Scientist: The target is a DarT domain-containing protein from Mesorhizobium. What is its binding site like?

Colleague: It spans helices, strands and loops, mixing nonpolar patches with charged side chains. All structures and binding effects here come from prediction, not laboratory measurement.

Scientist: The target sequence is: MILYHFTSLEMLERIKAEGLTKGEIPLTAYRTINAVWFTTDSDSSGHGLSDNEPLSREDIQKLKAAGLLSASAPDEGIRHIDKRAVRIKVVIPSTDRDLKRWVTWGRKHLERDWFDTLSEVGGGNQKARTWYVCFRTIQPAEFAAIDILRPHPAT

The starting minibinder, our first parent sequence, is: MIVFKDFKEARKRFYDLLDEIFEEEVEEIKKNVKDPKEYKKQKKEAIRQMLKSRALFWDIVNELD

Here is the predicted structure of the unmutated complex.
Amino acid sequence: MILYHFTSLEMLERIKAEGLTKGEIPLTAYRTINAVWFTTDSDSSGHGLSDNEPLSREDIQKLKAAGLLSASAPDEGIRHIDKRAVRIKVVIPSTDRDLKRWVTWGRKHLERDWFDTLSEVGGGNQKARTWYVCFRTIQPAEFAAIDILRPHPAT
Amino acid sequence: MIVFKDFKEARKRFYDLLDEIFEEEVEEIKKNVKDPKEYKKQKKEAIRQMLKSRALFWDIVNELD
């Protein structure tokens, strides 16, 4: 089946070298597992992906309070990573043991409120029906195409 | 710009803080809310806020594919 993964320019060289290896499914508080997210949708919009918009002053203050930003860091001008910059097309057999449809797998393995909320934050039920999670590394040799959708966000 | 010297340690600290805040909030909801529909609504909002904060961490650290 044809699947798409969206990521940043910053991650592209590591992905070309090592493949698609790093992603998260938060099952509950304190319990997260590694999986790579895919969609059948070739459009990057509506999947809860950041697009290099500026962080709000509130979010910057939250990061400072948590100790993840220096107290002396600017209160503006810090931007989200653009996860819509790169689209990686892969072809994976629909019978692959490590490829699971999100709405089928997620409803079995997450508490209902957690599954519903994760799907809603990520883009809602229509978009969530397009999502797949993969529990194995997708090697660079499995990439059918790599498209740069958004070159450098600031020049 | 955010500069992290130890990504694994930063992730652990931030996730532990988020999980602690979330569990304290859910416990408070359990104590104060008797209606099952209202409990579910408030719990889902707590989950949403935790997931938004978690996504914010990843946007800053740029570690996930």

If L56I is made in the binder's second helix, is the candidate stronger or weaker?

Colleague: Weaker, by prediction. Leu56 rests against target Asp59 and Leu63. Isoleucine keeps both and adds target Leu55 and His80, so lost contacts here don't explain it. Branching near the backbone may suit this helix less well. Leucine stays.

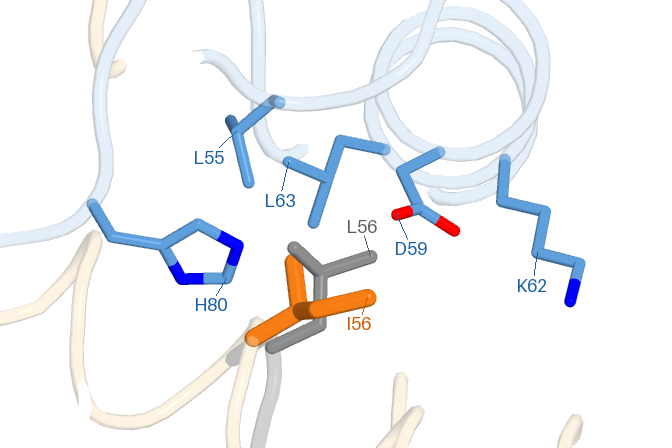
L56I beside target Leu55, Asp59, Lys62, Leu63 and His80, with the old side chain gray, the new one orange and the target blue. Throughout, dashed lines are the polar contacts of just the one model drawn; the discussion ignores those that don't recur across predictions.

Scientist: What does K40R, in the same helix, do to binding?

Colleague: It strengthens predicted binding. Both side chains form a salt bridge with target Asp113, though arginine also approaches the like-charged target Arg112. Its broad charged group may engage the aspartate better. This candidate becomes the parent sequence.

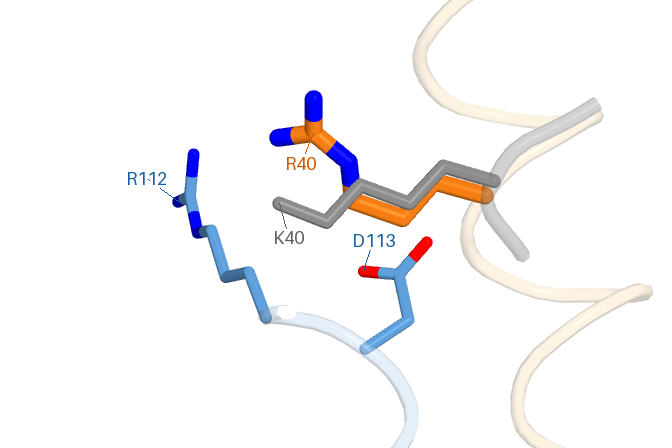
K40R with target Arg112 and Asp113.

Scientist: Is binding lost with L64M, in the binder's tail?

Colleague: No, it's predicted to be preserved. Methionine gives up contact with target Lys22 but keeps Gly23, Glu24 and the backbone hydrogen bond to Lys83. Either nonpolar side chain seems adequate, and Leu64 stays.

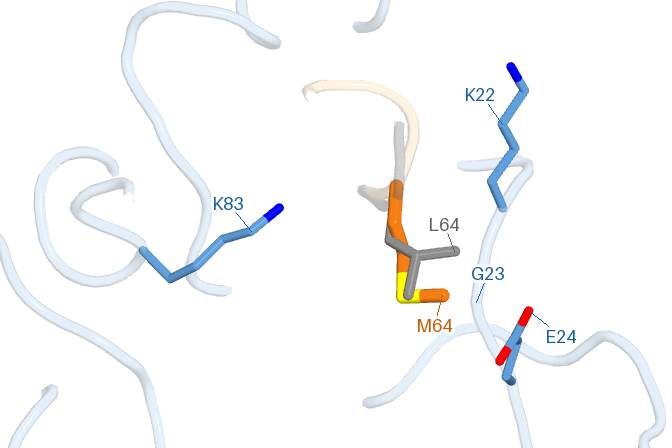
L64M with target Lys22, Gly23, Glu24 and Lys83.

Scientist: Would F14Y and Y15F, together in the first helix, hurt how the binder sticks?

Colleague: No, they're predicted to help. Tyr14 lies against target Ala66 and Leu68, as phenylalanine does. Phe15 lacks the hydroxyl that bonds to target Glu24 and only grazes that residue. The contacts don't explain the gain, and neither mutation can be credited alone. Both enter the parent sequence.

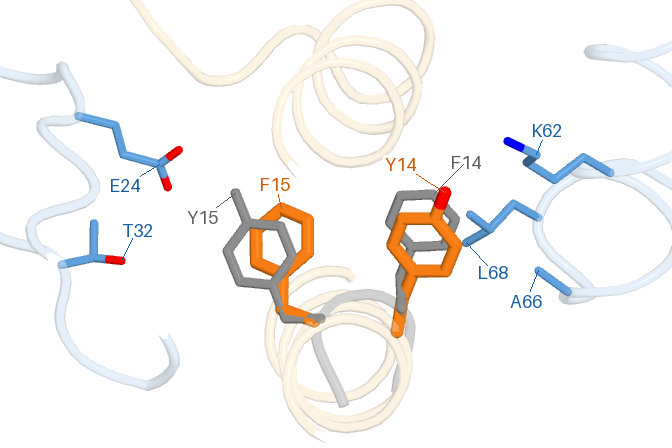
F14Y and Y15F with target Glu24, Thr32, Lys62, Ala66 and Leu68.

Scientist: What happens to affinity when D19Y and L56R are introduced?

Colleague: Predicted affinity falls. Tyr19, in the first helix, still meets target Ala29 and Tyr30 but loses aspartate's hydrogen bond to the Tyr30 backbone. Arg56 gains a salt bridge to target Asp59 and a hydrogen bond to His80, but leaves Leu63. Either loss could matter, and neither mutation is kept.

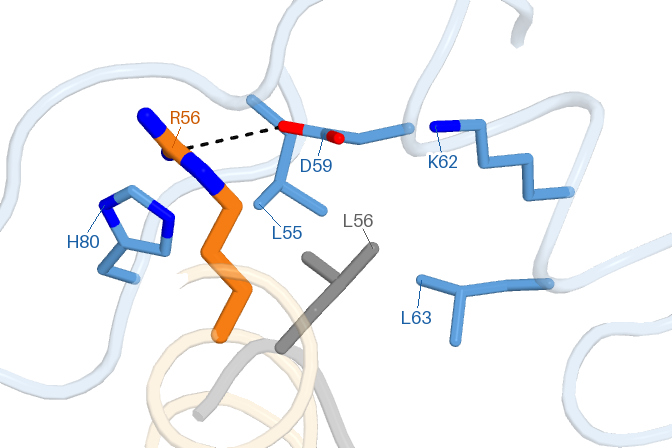
L56R with target Leu55, Asp59, Lys62, Leu63 and His80.

Scientist: With I60V, late in the second helix, would you call the binder stronger or weaker?

Colleague: Neither; the prediction is comparable. Ile60 touches target Leu55 and Leu63, while the shorter valine reaches only Leu63. The Leu55 contact looks dispensable, but the parent sequence keeps isoleucine.

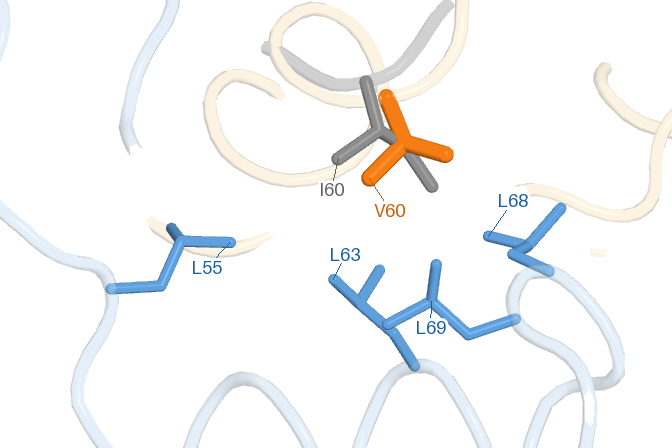
I60V with target Leu55, Leu63, Leu68 and Leu69.

Scientist: What does I60K do to binding?

Colleague: It weakens it in the prediction. Lysine also retains only target Leu63, but the binder shifts, and its Trp58 loses a hydrogen bond to target Glu24. Since valine is tolerated, the likely trouble is a charge among the target's leucines. Ile60 stays.

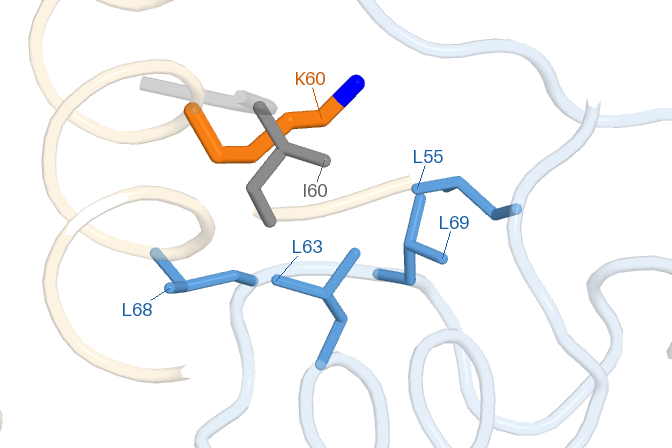
I60K with target Leu55, Leu63, Leu68 and Leu69.

Scientist: Is binding lost with E63D, in the tail?

Colleague: No, computed binding holds. Aspartate is shorter than glutamate but maintains the salt bridge to target Lys22, so either acid seems to serve. The parent sequence is unchanged.

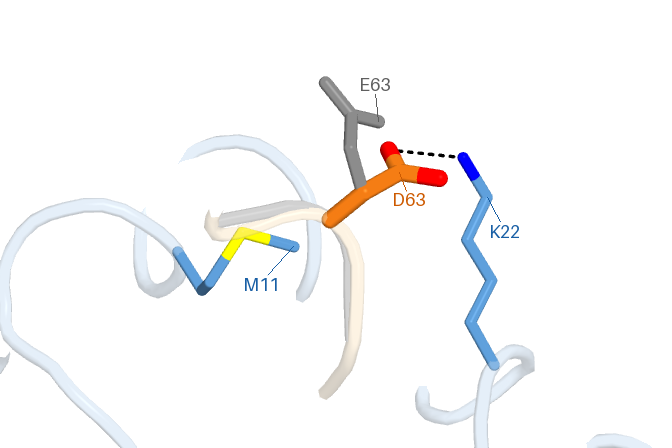
E63D with target Met11 and Lys22.

Scientist: Would I47L, midway along the second helix, hurt binding?

Colleague: Yes, it's predicted to hurt badly. Ile47 nestles against target Asp113, Trp114 and Thr117, and leucine loses Asp113. Binder residues 19 and 20 also lose hydrogen bonds to target Tyr30. The two side chains are isomers, which suggests shape is critical here. Isoleucine stays.

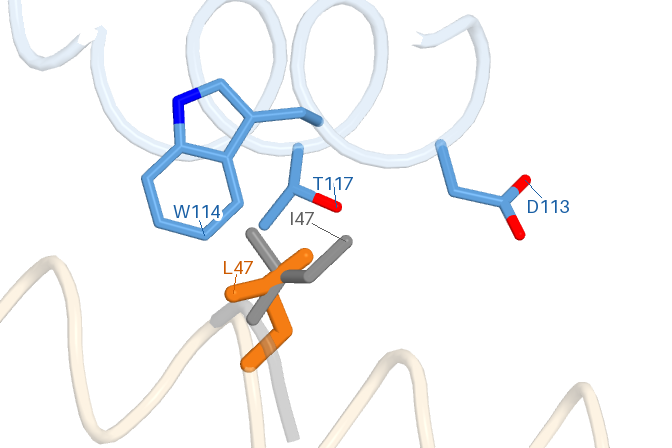
I47L with target Asp113, Trp114 and Thr117.

Scientist: What happens to affinity with D19S?

Colleague: Modelled affinity rises. Aspartate bonds to the backbone of target Tyr30. Serine bonds to the backbone of target Ala29 instead, while its own backbone bonds to Tyr30. A small polar side chain probably fits this loop more closely. This candidate is the new parent sequence.

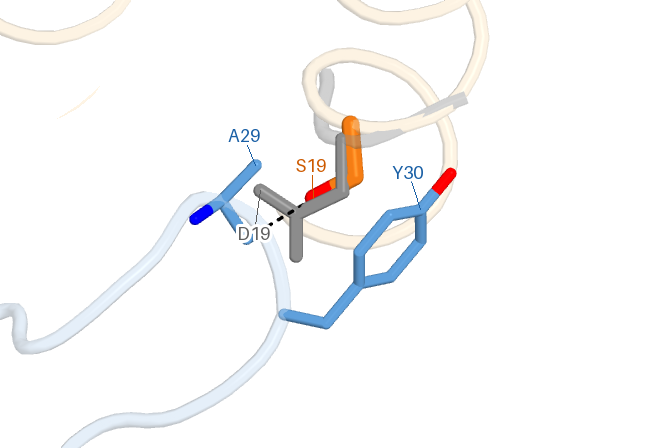
D19S with target Ala29 and Tyr30.

Scientist: If L56V is made, is the result stronger or weaker?

Colleague: Weaker, the prediction says. Leu56 now touches target Asp59, Lys62 and Leu63; valine trades Lys62 for Leu55 and His80. Every replacement so far leans toward His80 in a poorer candidate, hinting that leucine's shape seats the helix better. It stays.

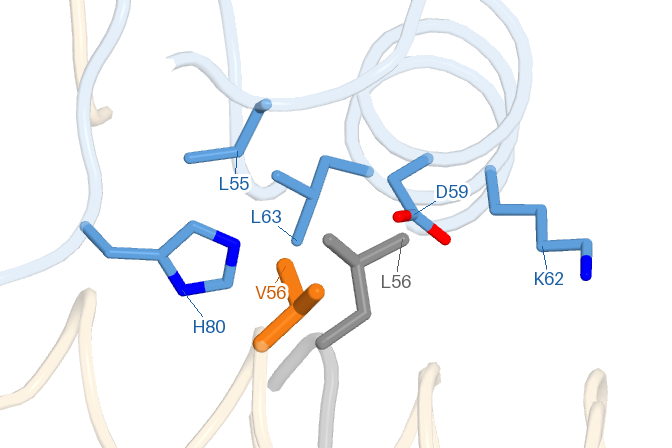
L56V with target Leu55, Asp59, Lys62, Leu63 and His80.

Scientist: What do S53L and E63L do to binding?

Colleague: They sharply weaken predicted binding. In the second helix, Ser53 has no stable contact, and leucine merely brushes target Lys62. Binder residue 63 moves from faint contact with target Met11 and Lys22 onto Ile81. Meanwhile, binder Met1 and Val3 lose backbone bonds to target Ser70 and Leu68. The blame can't be divided, and both mutations are dropped.

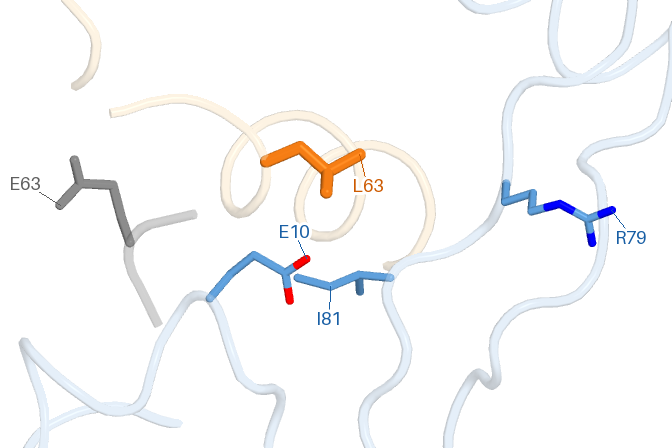
E63L with target Glu10, Arg79 and Ile81, the old binder overlaid on the new pose.

Scientist: Is binding lost with R54F and A55D, in the second helix?

Colleague: Yes, predicted binding declines. Arg54 makes a salt bridge to target Glu24 and a hydrogen bond to Thr32. Phenylalanine exchanges these for contact with target Pro26 and Trp114. Asp55 just skims target Val121, where alanine has no lasting partner. Losing the polar bonds is a plausible cause, and neither mutation is kept.

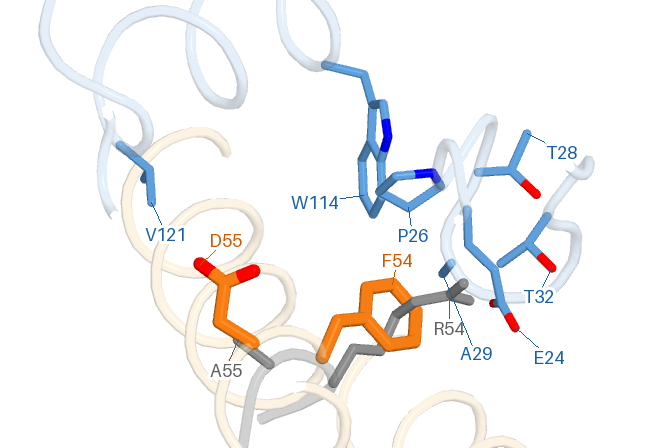
R54F and A55D with target Glu24, Pro26, Thr28, Ala29, Thr32, Trp114 and Val121.

Scientist: Would D65E, at the binder's C-terminus, hurt?

Colleague: Yes, it's expected to. Asp65 forms a salt bridge with target Arg14, hydrogen bonds with His5, Thr7, Thr21 and Lys22, and rests against Ile15 and Leu20. Glutamate retains only a glancing contact with Lys22. The charge is the same, so the extra length probably doesn't fit. Aspartate stays.

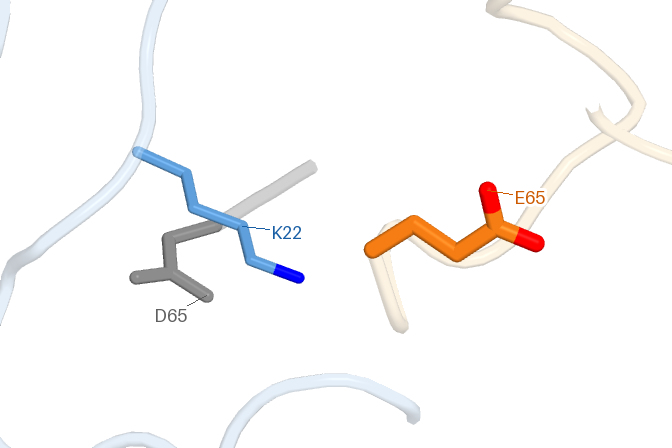
D65E with target Lys22, the old binder overlaid on the new pose.

Scientist: What happens to affinity when K52F and R54F go in together?

Colleague: Computed affinity falls. Phe52 reaches target Val121, where lysine has no steady partner. Phe54 meets target Pro26, Ala29 and Trp114, again sacrificing the bonds to Glu24 and Thr32. Both R54F candidates suffer, which points to the arginine, though that mutation never appears alone. The parent sequence stands.

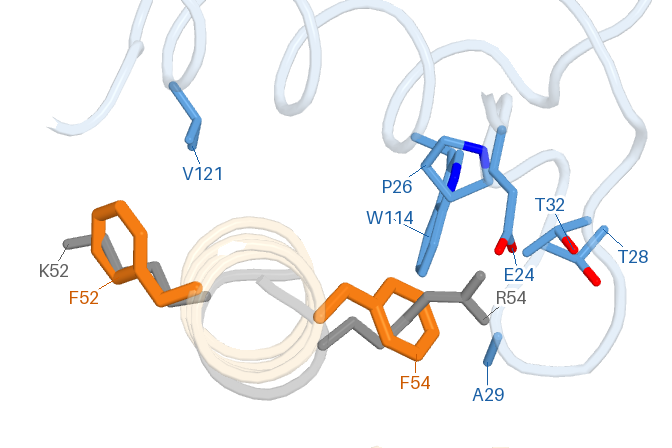
K52F and R54F with target Glu24, Pro26, Thr28, Ala29, Thr32, Trp114 and Val121.

Scientist: Does E23I, in the first helix, make a stronger or weaker binder?

Colleague: Neither; predicted binding is comparable. Both side chains lie against target Tyr30, so the charge seems unnecessary, although binder Ser19 loses its backbone bond to that tyrosine. Glu23 stays.

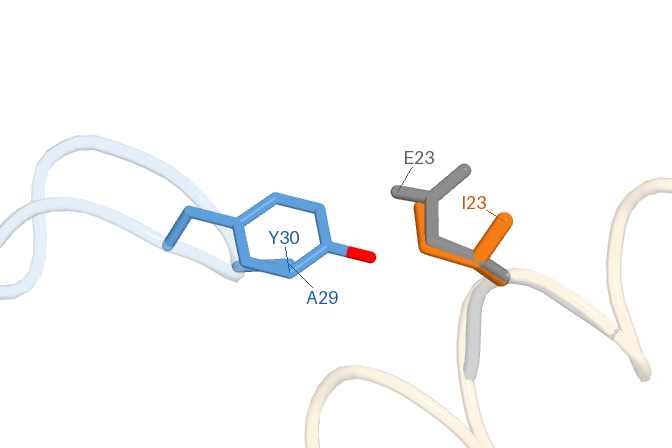
E23I with target Ala29 and Tyr30.

Scientist: What does R13Y, in the same helix, do to binding?

Colleague: It weakens modelled binding. Arg13 hydrogen-bonds to the backbone of target Ala66, which tyrosine scarcely reaches, and binder Met1 loses its hold on target Ser70, Ala73 and Ile78. A long, flexible donor seems better suited, so arginine stays.

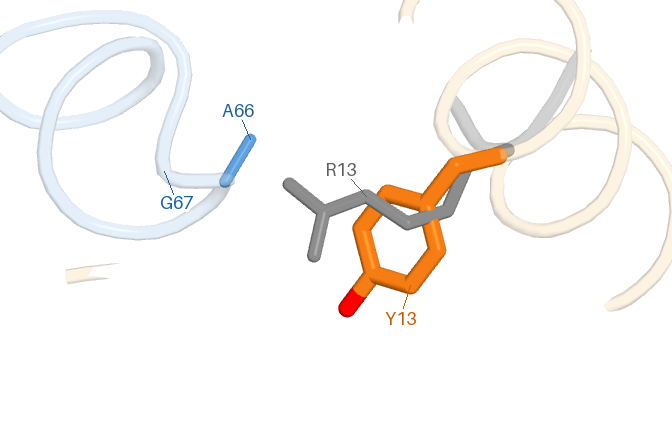
R13Y with target Ala66 and Gly67.

Scientist: Which candidate is best overall?

Colleague: The one carrying F14Y, Y15F, D19S and K40R. It is predicted to bind far better than the start, with a confidently modelled interface.

Its sequence is: MIVFKDFKEARKRYFDLLSEIFEEEVEEIKKNVKDPKEYRKQKKEAIRQMLKSRALFWDIVNELD

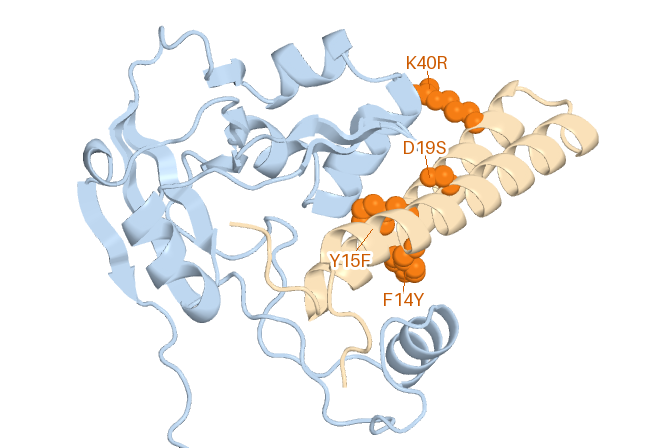
The final complex, with the target pale blue, the binder pale orange and the side chains that differ from the start as orange spheres.

Scientist: What does this target want from a binder?

Colleague: The predictions favor closely fitted nonpolar side chains: binder Ile47 against target Trp114 and Thr117, and binder Leu56 and either isoleucine or valine at 60 against target Leu63. Binder Tyr14, favored as a pair with Phe15, covers target Ala66 and Leu68.

Around these, they favor well-placed polar groups: binder Arg40 at target Asp113, binder Ser19 and Arg13 at the target's backbone, probably binder Arg54 at target Glu24 and Thr32, and binder Asp65 at target Arg14. Binder positions 23 and 64 tolerate isoleucine and methionine respectively, and 63 accepts either acid.

They argue against lysine at binder position 60, aromatic rings replacing Arg13 or probably Arg54, and seemingly conservative swaps at 47, 56 and 65, where shape and length appear to matter as much as chemical class.